Tuning a nanobody against a CULT domain-containing protein

The target was a CULT domain-containing protein from jawed vertebrates: MWLVLVPLLLLPVSRLSGQNASQDSPDELLLCRSCGLEVAASRDLRFVASALALAQRNDTVIGERRVPVQLFQNPQGLRFQVLTFKRAAVHRHWPAEEQFSWFPGHSWAVATCPRCHSHLGWSFQPNVWPRHVTDEEFEESEETFVALIIDRLLQENFAATLLLVPKSYRS

The starting binder was a nanobody (VHH): QVQLQESGGGLVQPGGSLRLSCAASGTISMFNFMGWYRQAPGKERELVASIVSGGSTYYAESVEGRFTISRDNVKNTLYLQMNSLKPEDTAMYYCRDLQTESWGQGTQVTVSS

Modelled complex:
């Protein structure tokens, strides 16, 4: 009775058909690197192009989806590789600021992990909005998005795989 | 990389006050997201207060109303004013730049009679 480590291998494959493709859809969870809280999912990825990006990488795969990663630099010279999402479970630090925004027409507010307070990125809202809005107003809009720093996230499946991968792989 | 140096810790009686300072060297911008953390013996390190460049602040419930975070961008210095200190505030206090994820070395605060 124990050896349930491979229960799916015991299931009759003949019951599964191609009509279950949506159940096999890879919706990858994205976790806070520091504490493991679920903060985003691959289903909520939404690319927001910016002419202010220093570079774009198109070789990143999340949940079997190829997603563009944009590189930005702040006035301090710090560089961040970001993914953009239509929603994420983050704490937003209003008021939003327009100065030095990486996305023209949008103002930014610092976004942090709601559990451990790690800096995860920035939320973006239209410049024409009040600088302080509610989470509900932000989340209900199609014009808002969240940029998350890829190096401060872990994919749920990749995190499990990373624990088993030898350090020599990184050379 | 930013280097952070805390100062202002020490021994103080309950009800007393201390002002912690964090001097930063290297490049600091007005986009800094800075914070004070503390770690009591046997406990996890916890965020006490933070401040973003736009002025928004956060305080842990245990210190709200007693502690005030501020910064001086000309001096590149972060402050924590601690009033009405309690024995429970005894901890090592760390300055952190949350954008770079850099830590200071810490300064000890001890609240005891």
């Amino acid at each position: 009775m124990w050896l349930v480590l491979v229960p799916l291998l015991l299931l009759p494959v003949s019951r599964l058909s191609g009509q279950n493709a949506s159940q096999d859809s890879p919706d990858e969870l994205l976790l806070c690197r520091s504490c493991g809280l679920e903060v985003a999912a691959s289903r909520d990825l939404r690319f927001v192009a910016s002419a202010l990006a220093l570079a774009q990488r198109n070789d990143t795969v999340i949940g079997e989806r190829r997603v563009p990663v944009q590189l930005f630099q702040n006035p301090q010279g710090l560089r961040f590789q970001v993914l953009t999402f239509k929603r994420a479970a983050v704490h937003r630090h209003w008021p939003a600021e327009e100065q030095f925004s990486w996305f023209p027409g949008h103002s930014w507010a610092v976004a942090t992990c709601p559990r451990c307070h790690s800096h995860l990125g920035w939320s973006f809202q239209p410049n024409v909005w009040p600088r302080h809005v509610t989470d509900e107003e932000f989340e209900e809009s199609e014009e808002t998005f969240v940029a998350l720093i890829i190096d401060r996230l872990l994919q749920e499946n990749f995190a499990a795989t990373l624990l088993l991968v030898p350090k020599s792989y990184r050379s | 990389q930013v280097q952070l140096q805390e100062s202002g810790g020490g021994l103080v009686q309950p009800g007393g006050s201390l002002r912690l300072s964090c001097a930063a060297s290297g490049t600091i911008s007005m986009f800094n997201f800075m914070g004070w953390y503390r770690q009591a013996p046997g406990k996890e390190r916890e965020l006490v207060a933070s401040i973003v460049s736009g002025g928004s602040t956060y305080y842990a419930e245990s210190v709200e109303g007693r502690f005030t975070i501020s910064r001086d961008n000309v001096k590149n210095t972060l402050y924590l004013q601690m009033n009405s200190l309690k024995p429970e505030d005894t901890a090592m206090y760390y300055c952190r730049d949350l954008q770079t994820e850099s830590w200071g070395q810490g300064t000890q605060v001890t609240v005891s009679s």

Residues are numbered sequentially along each chain, not by an antibody scheme. At the site, the binder's CDR1 lay against target P75, Q76, F100 and W108, and reached V110, T112 and H119 through F33. CDR2 met target W94, V110 and H117, with framework L47 also touching H117. CDR3 engaged target N74, L78, H119 and R152.

All structures and outcomes here are computed predictions, and none was tested in the laboratory. Each candidate was made by swapping binder residues in the best design so far, the incumbent, and was compared with it.

The first candidate was V52I+Y58Q, in CDR2, where V52 rested on target V110 and Y58 on target H117. In this model, the pair left the binder worse at binding. I52 added contact with target H93, and Q58 hydrogen-bonded to target H91, H93 and H117. The new bonds may not have repaid the loss of an aromatic ring, though the isoleucine could also have been responsible.

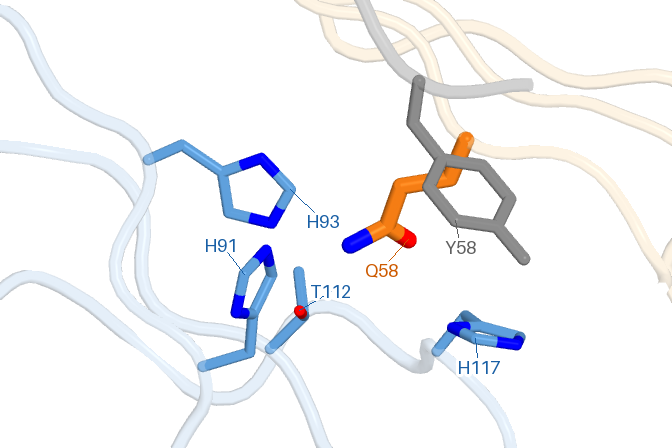
Y58Q beside target H91, H93, T112 and H117, with the old side chain gray, the new one orange and target residues blue. The close-ups each come from a single predicted structure, whose polar contacts are dashed; a bond that most other predictions lack is treated as absent in the text.

S56P replaced a CDR2 serine that hydrogen-bonded to the backbone of target W94. The swap was predicted to impair binding. Proline lay against target W94 and P95 but made no hydrogen bond. Its ring also restricts the backbone, and may have suited this spot less well than a small, adaptable polar residue.

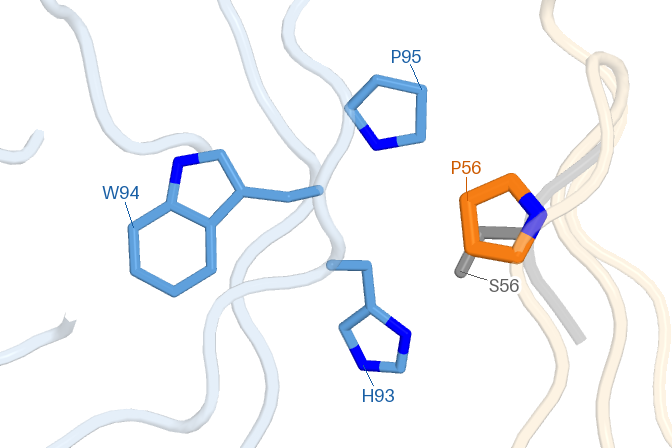
S56P with target H93, W94 and P95.

S56H exchanged the same serine, with its bond to target W94, for a larger polar residue. It was expected to weaken binding. Histidine touched target P95 and hydrogen-bonded to E97, but the W94 bond disappeared, as did the contact between binder S29 and target Q76. The extra bulk perhaps nudged the binder out of position.

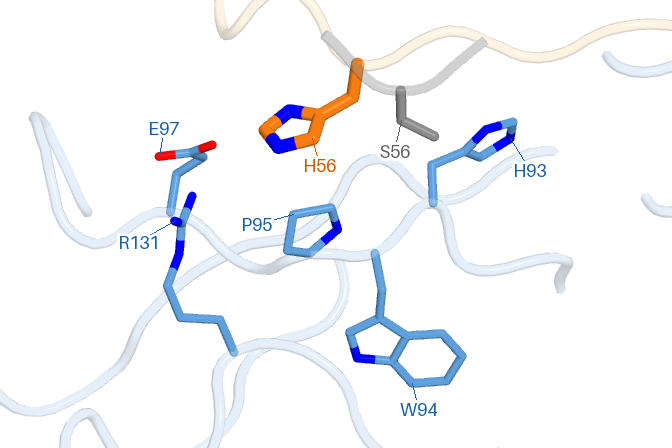
S56H among target H93, W94, P95, E97 and R131.

Next came S53R+T100Q. In CDR2, S53 only grazed target W108, while T100 in CDR3 sat against target L78. The model made this candidate a much poorer binder. R53 formed a salt bridge with target E97 and a hydrogen bond to the target's Q99, Q100 stayed on L78, and binder G54 gained a backbone bond to E97. However, binder S29, F31 and L98 lost their holds on target Q76, W108 and R152, respectively. A local gain seems to have cost contacts across the interface.

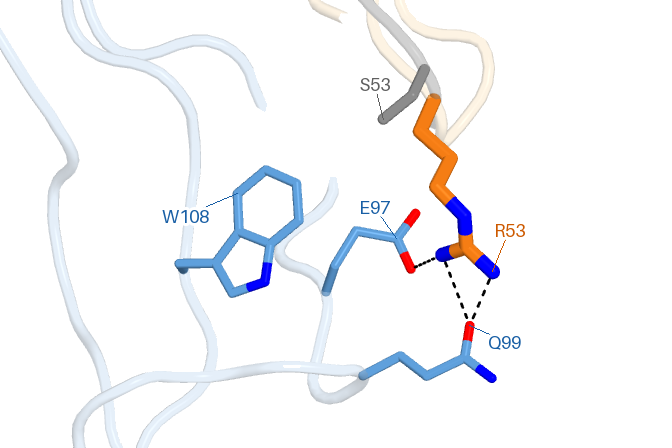
S53R near target E97, Q99 and W108.

T27Y+S29R altered CDR1 residues that both met target Q76, T27 through a backbone hydrogen bond and S29 through close contact. The pair impaired predicted binding. Both replacements merely brushed Q76, suggesting that larger side chains could not sit as snugly on this loop.

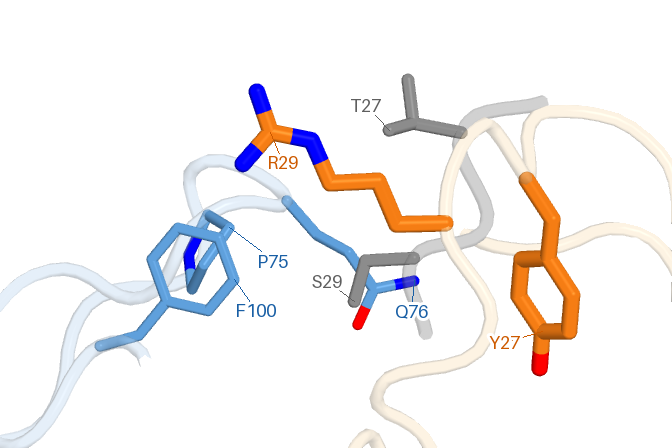
T27Y and S29R alongside target P75, Q76 and F100.

In I28A+V52S, CDR1 residue I28 had been in faint contact with target Q76, and V52 had covered target V110. Binding was expected to weaken sharply. The model could not place this candidate reliably, so there were no new contacts to interpret. Both swaps removed hydrophobic bulk, which might have supported the interface or the binder's own loops.

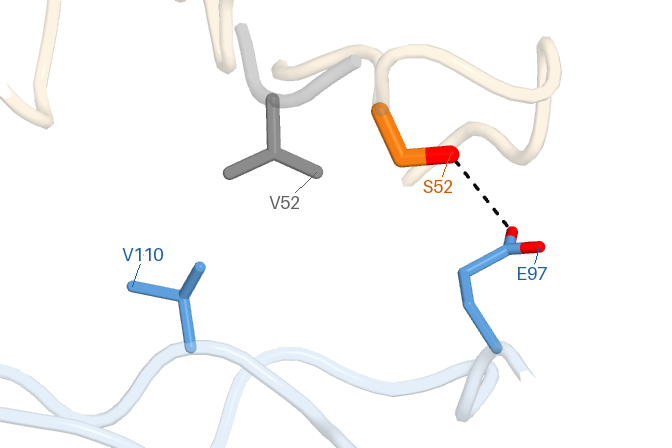
V52S with target E97 and V110.

M30P+G54S changed positions at the margins of contact. M30 in CDR1 skimmed target Q99 and F100, and G54 in CDR2 skimmed target E97. In this model, the pair made the binder better at binding, and it became the incumbent. S54 settled against target P95 and E97, and P30 lightly touched F100 and W108, although binder T27 lost its bond to Q76. Serine may have filled a gap, proline may have steadied CDR1, or both.

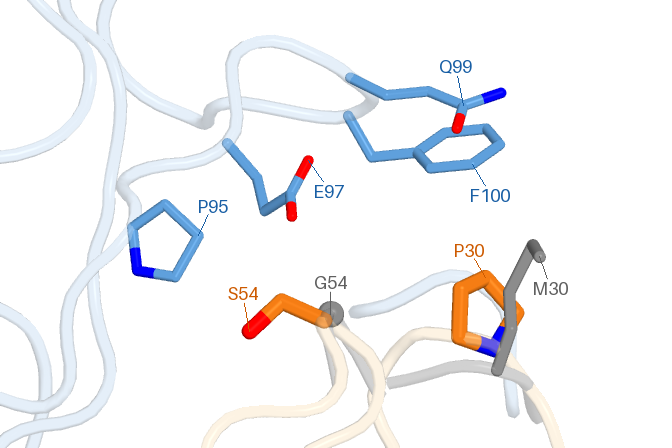
M30P and G54S near target P95, E97, Q99 and F100.

S54G+Q99L reverted the serine lying on target P95 and E97 and replaced the binder's Q99. That CDR3 glutamine hydrogen-bonded to target N74, touched H119 and bonded to R152 through the backbone. The pair was predicted to impair binding severely. L99 kept the R152 bond and met target L78 and F80, but gave up N74 and H119, while G54 hardly reached E97. Leucine cannot reproduce an amide's hydrogen bond, a plausible cost that could not be separated from the reversion.

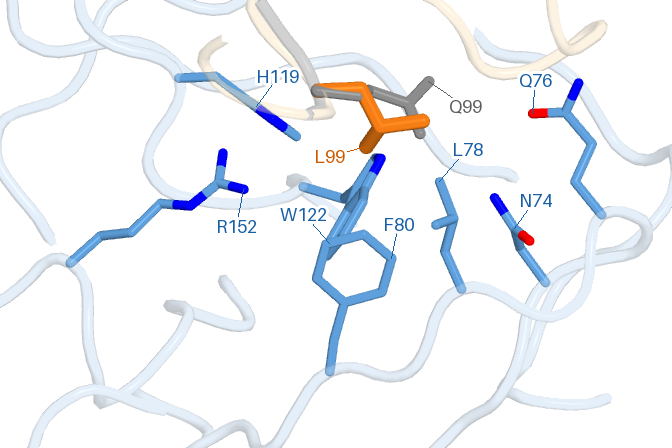
Q99L among target N74, Q76, L78, F80, H119, W122 and R152.

S54Y+E101W put aromatic rings in place of S54, next to target P95 and E97, and of CDR3 residue E101, which formed a salt bridge with target R152 in the incumbent. Much weaker binding was expected, and no dependable binding arrangement emerged. Tryptophan removed the charge facing R152, and either ring might have been too large, but these remained chemical guesses.

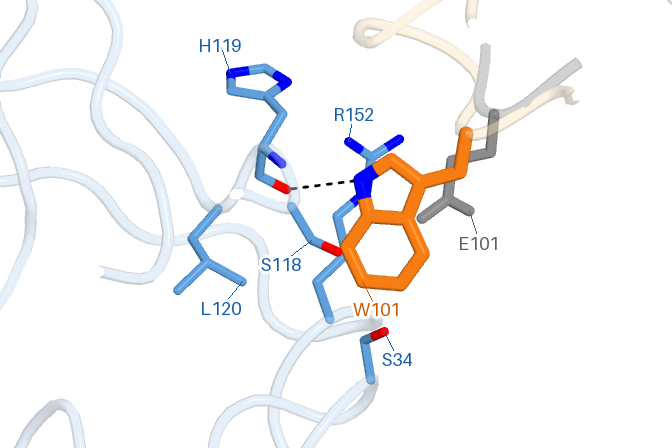
E101W near target S34, S118, H119, L120 and R152.

F31V+S54N followed. F31 in CDR1 lay against target P75, F100 and W108, and S54 against target P95 and E97. The modelled binding was far better, so this candidate took over as incumbent. V31 retained the phenylalanine's partners despite being smaller. N54 kept the serine's contacts and added hydrogen bonds to the backbone of target H93 and P95, while binder T27 regained its hold on Q76. The amide probably anchored CDR2, and valine may have let CDR1 sit closer, but neither swap was tried alone.

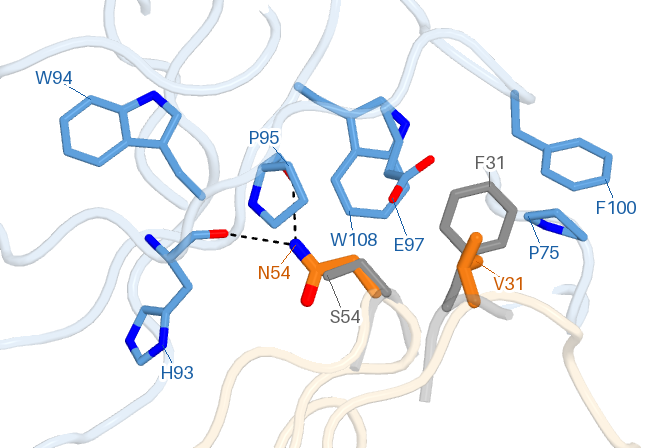
F31V and S54N with target P75, H93, W94, P95, E97, F100 and W108.

V52Y enlarged the valine that by now touched both target H93 and V110. The swap was predicted to impair binding greatly. Tyrosine kept both partners, but binder V31 lost contact with target F100. The space at position 52 was probably too tight for a ring, so that accommodating one disturbed CDR1.

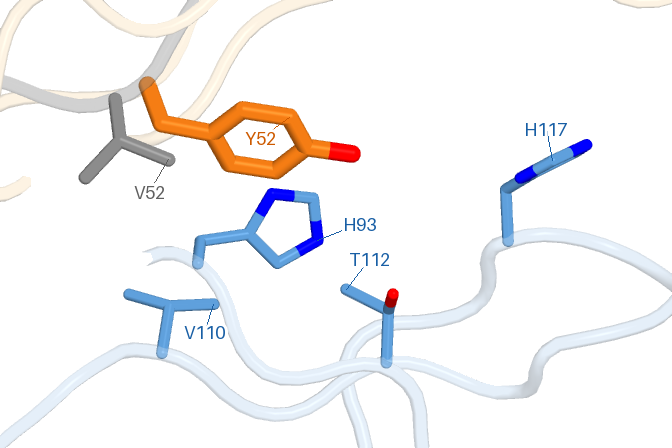
V52Y beside target H93, V110, T112 and H117.

D97V+L98S changed adjacent CDR3 residues. D97 had only marginal contact with target Q76, and L98 made a backbone hydrogen bond to target R152. The pair was expected to weaken binding substantially, and the model found no trustworthy placement. The earlier contacts did not explain this, since a backbone bond can survive a side-chain change. The loop's shape may have depended on one of these residues.

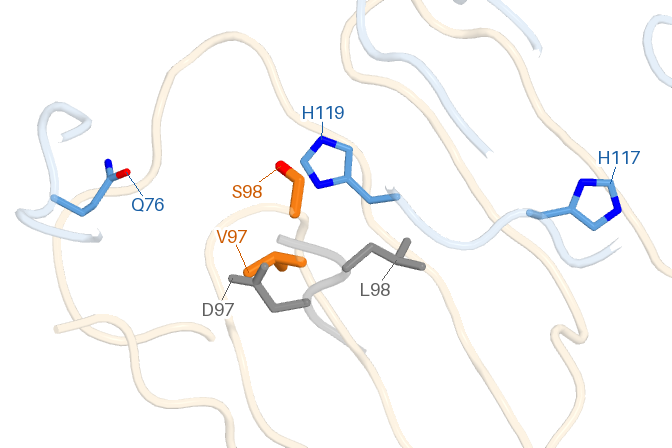
D97V and L98S near target Q76, H117 and H119.

S56T+Y58N revisited CDR2, where S56 now lay against target H93 and Y58 both touched and hydrogen-bonded to target H117. In this model, the binder became far worse at binding. T56 bonded to the backbone of target W94 and binder Q99 gained contact with target H119, but N58 only grazed H91 and H93. Losing the ring against H117 was a likely cost, although threonine may have contributed.

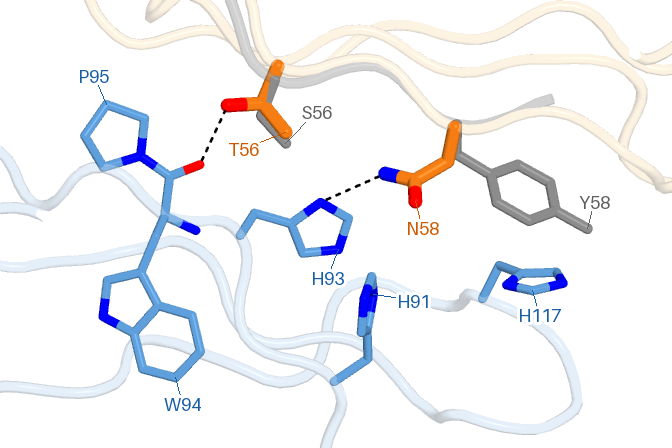
S56T and Y58N among target H91, H93, W94, P95 and H117.

Y58N+E101D shortened both the tyrosine holding target H117 and the glutamate paired with target R152. Predicted binding was heavily impaired. Each new residue scarcely reached its old partner, and the salt bridge vanished. Aspartate carries the same charge as glutamate but is one carbon shorter, so reach apparently mattered at one or both positions.

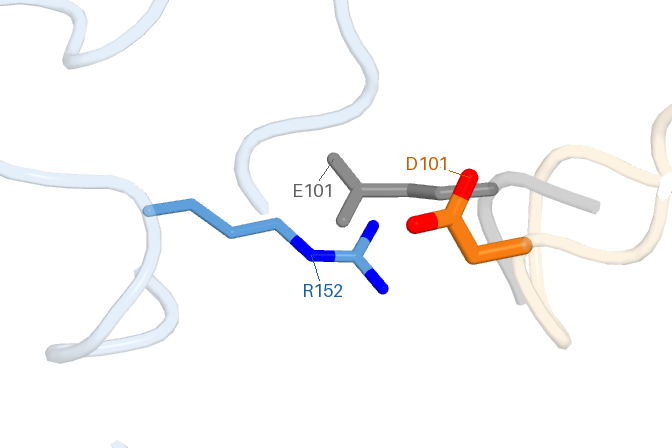
E101D facing target R152.

V52T replaced one methyl of the valine against target H93 and V110 with a hydroxyl. It was expected to weaken binding markedly. Threonine still touched V110 but no longer H93, and binder N54 lost its bond to the H93 backbone. With size nearly unchanged, the result suggested that this position needed a nonpolar surface as well as a compact shape.

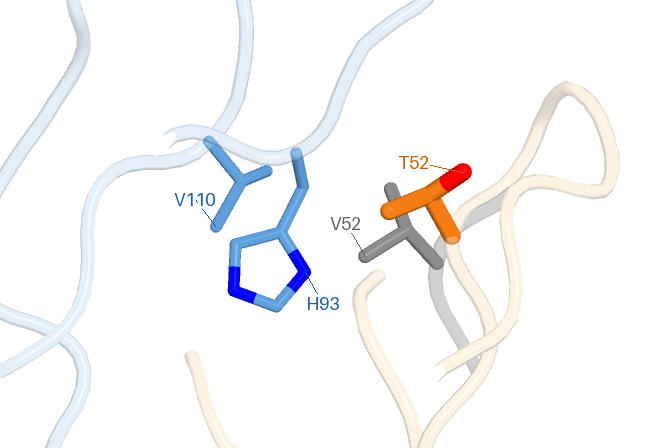
V52T with target H93 and V110.

Y58H offered a smaller ring in place of the tyrosine that touched and hydrogen-bonded to target H117. In this model, binding was about the same, and the incumbent stayed. Histidine remained against H117 without the hydrogen bond. The ring contact therefore seemed more important than the bond, consistent with the setbacks in candidates carrying glutamine or asparagine here.

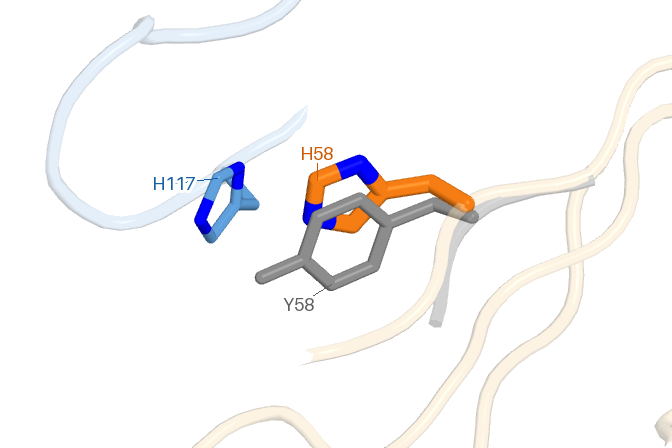
Y58H beside target H117.

S29G+Y58G removed the side chains resting on target Q76 and H117, respectively. The pair was predicted to impair binding badly. G29 kept only a trace of contact with Q76, G58 had no stable partner, and binder T27 also let go of Q76. Lost contact surface and more flexible loops could both have contributed.

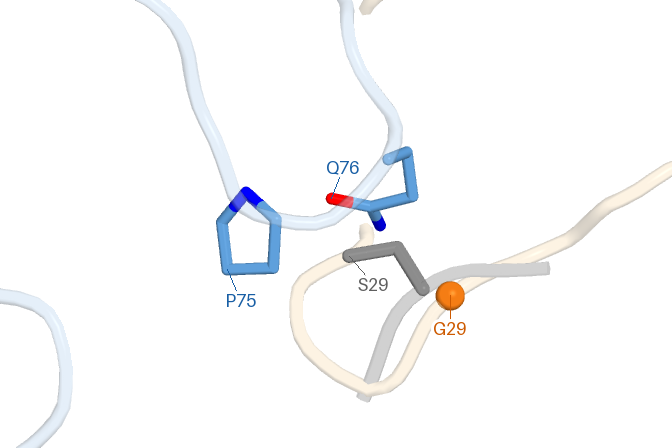
S29G near target P75 and Q76.

L98F changed the CDR3 leucine whose contact with the target was a backbone hydrogen bond to R152. It was expected to improve binding, and became the incumbent. Phenylalanine preserved that bond and brought its ring against target H117, while binder Y58 stayed on H117 but stopped hydrogen-bonding to it. Because this swap was made alone, the gain belonged to it, most likely through fuller coverage of the histidine.

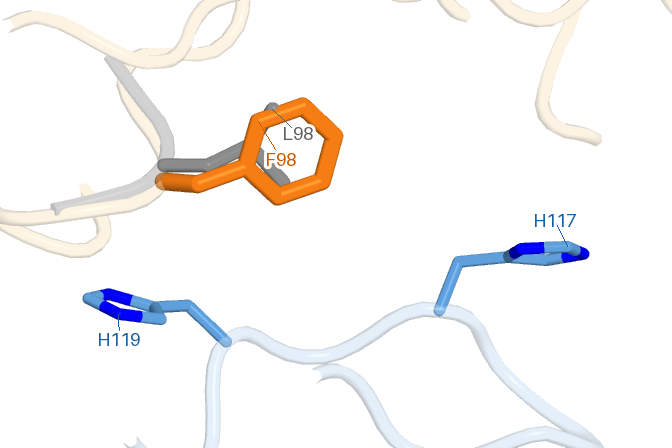
L98F with target H117 and H119.

That candidate was the best overall, carrying M30P+F31V+G54N+L98F relative to the start. Its interface was modelled with confidence, and it was predicted to bind far better than the starting nanobody: QVQLQESGGGLVQPGGSLRLSCAASGTISPVNFMGWYRQAPGKERELVASIVSNGSTYYAESVEGRFTISRDNVKNTLYLQMNSLKPEDTAMYYCRDFQTESWGQGTQVTVSS

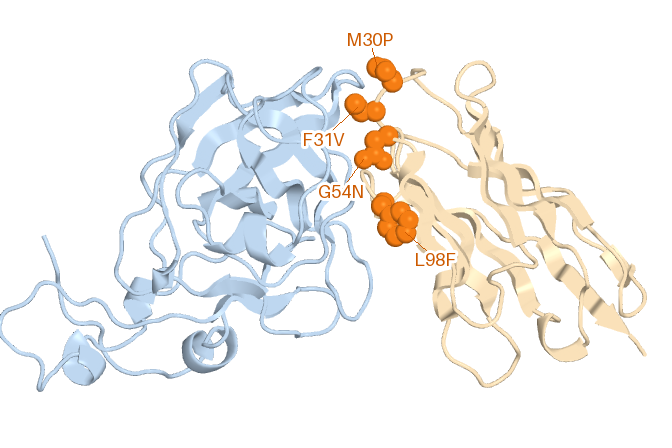
The whole final complex, with the target pale blue, the binder pale orange and side chains that differ from the start shown as orange spheres.

For this target, the predictions favored rings around its H117: phenylalanine at binder position 98 and tyrosine or histidine at 58. In CDR2 they favored compact, nonpolar valine at 52 against target H93 and V110, and a small serine at 56. Asparagine at 54 bonded to the backbone of the target's H93–P95 loop, though it arrived together with valine at 31.

In CDR1, the favored design set S29 against target Q76, with P30 and V31 on the hydrophobic patch formed by target P75, F100 and W108. Binder F33 and L47 also contributed contacts but were never varied. In CDR3, it kept an amide at 99 for target N74, threonine at 100 against L78, and a glutamate at 101 long enough to pair with R152, which also bonded to the backbone at 98 and 99.

The predictions argued most directly against tyrosine or threonine at 52 and proline or histidine at 56. Evidence from paired swaps also discouraged losing the ring at 58, shortening or neutralizing 101, enlarging 27 and 29, and altering 97 and 98 together. New hydrogen bonds or salt bridges were no guarantee of better predicted binding when established contacts were lost in exchange.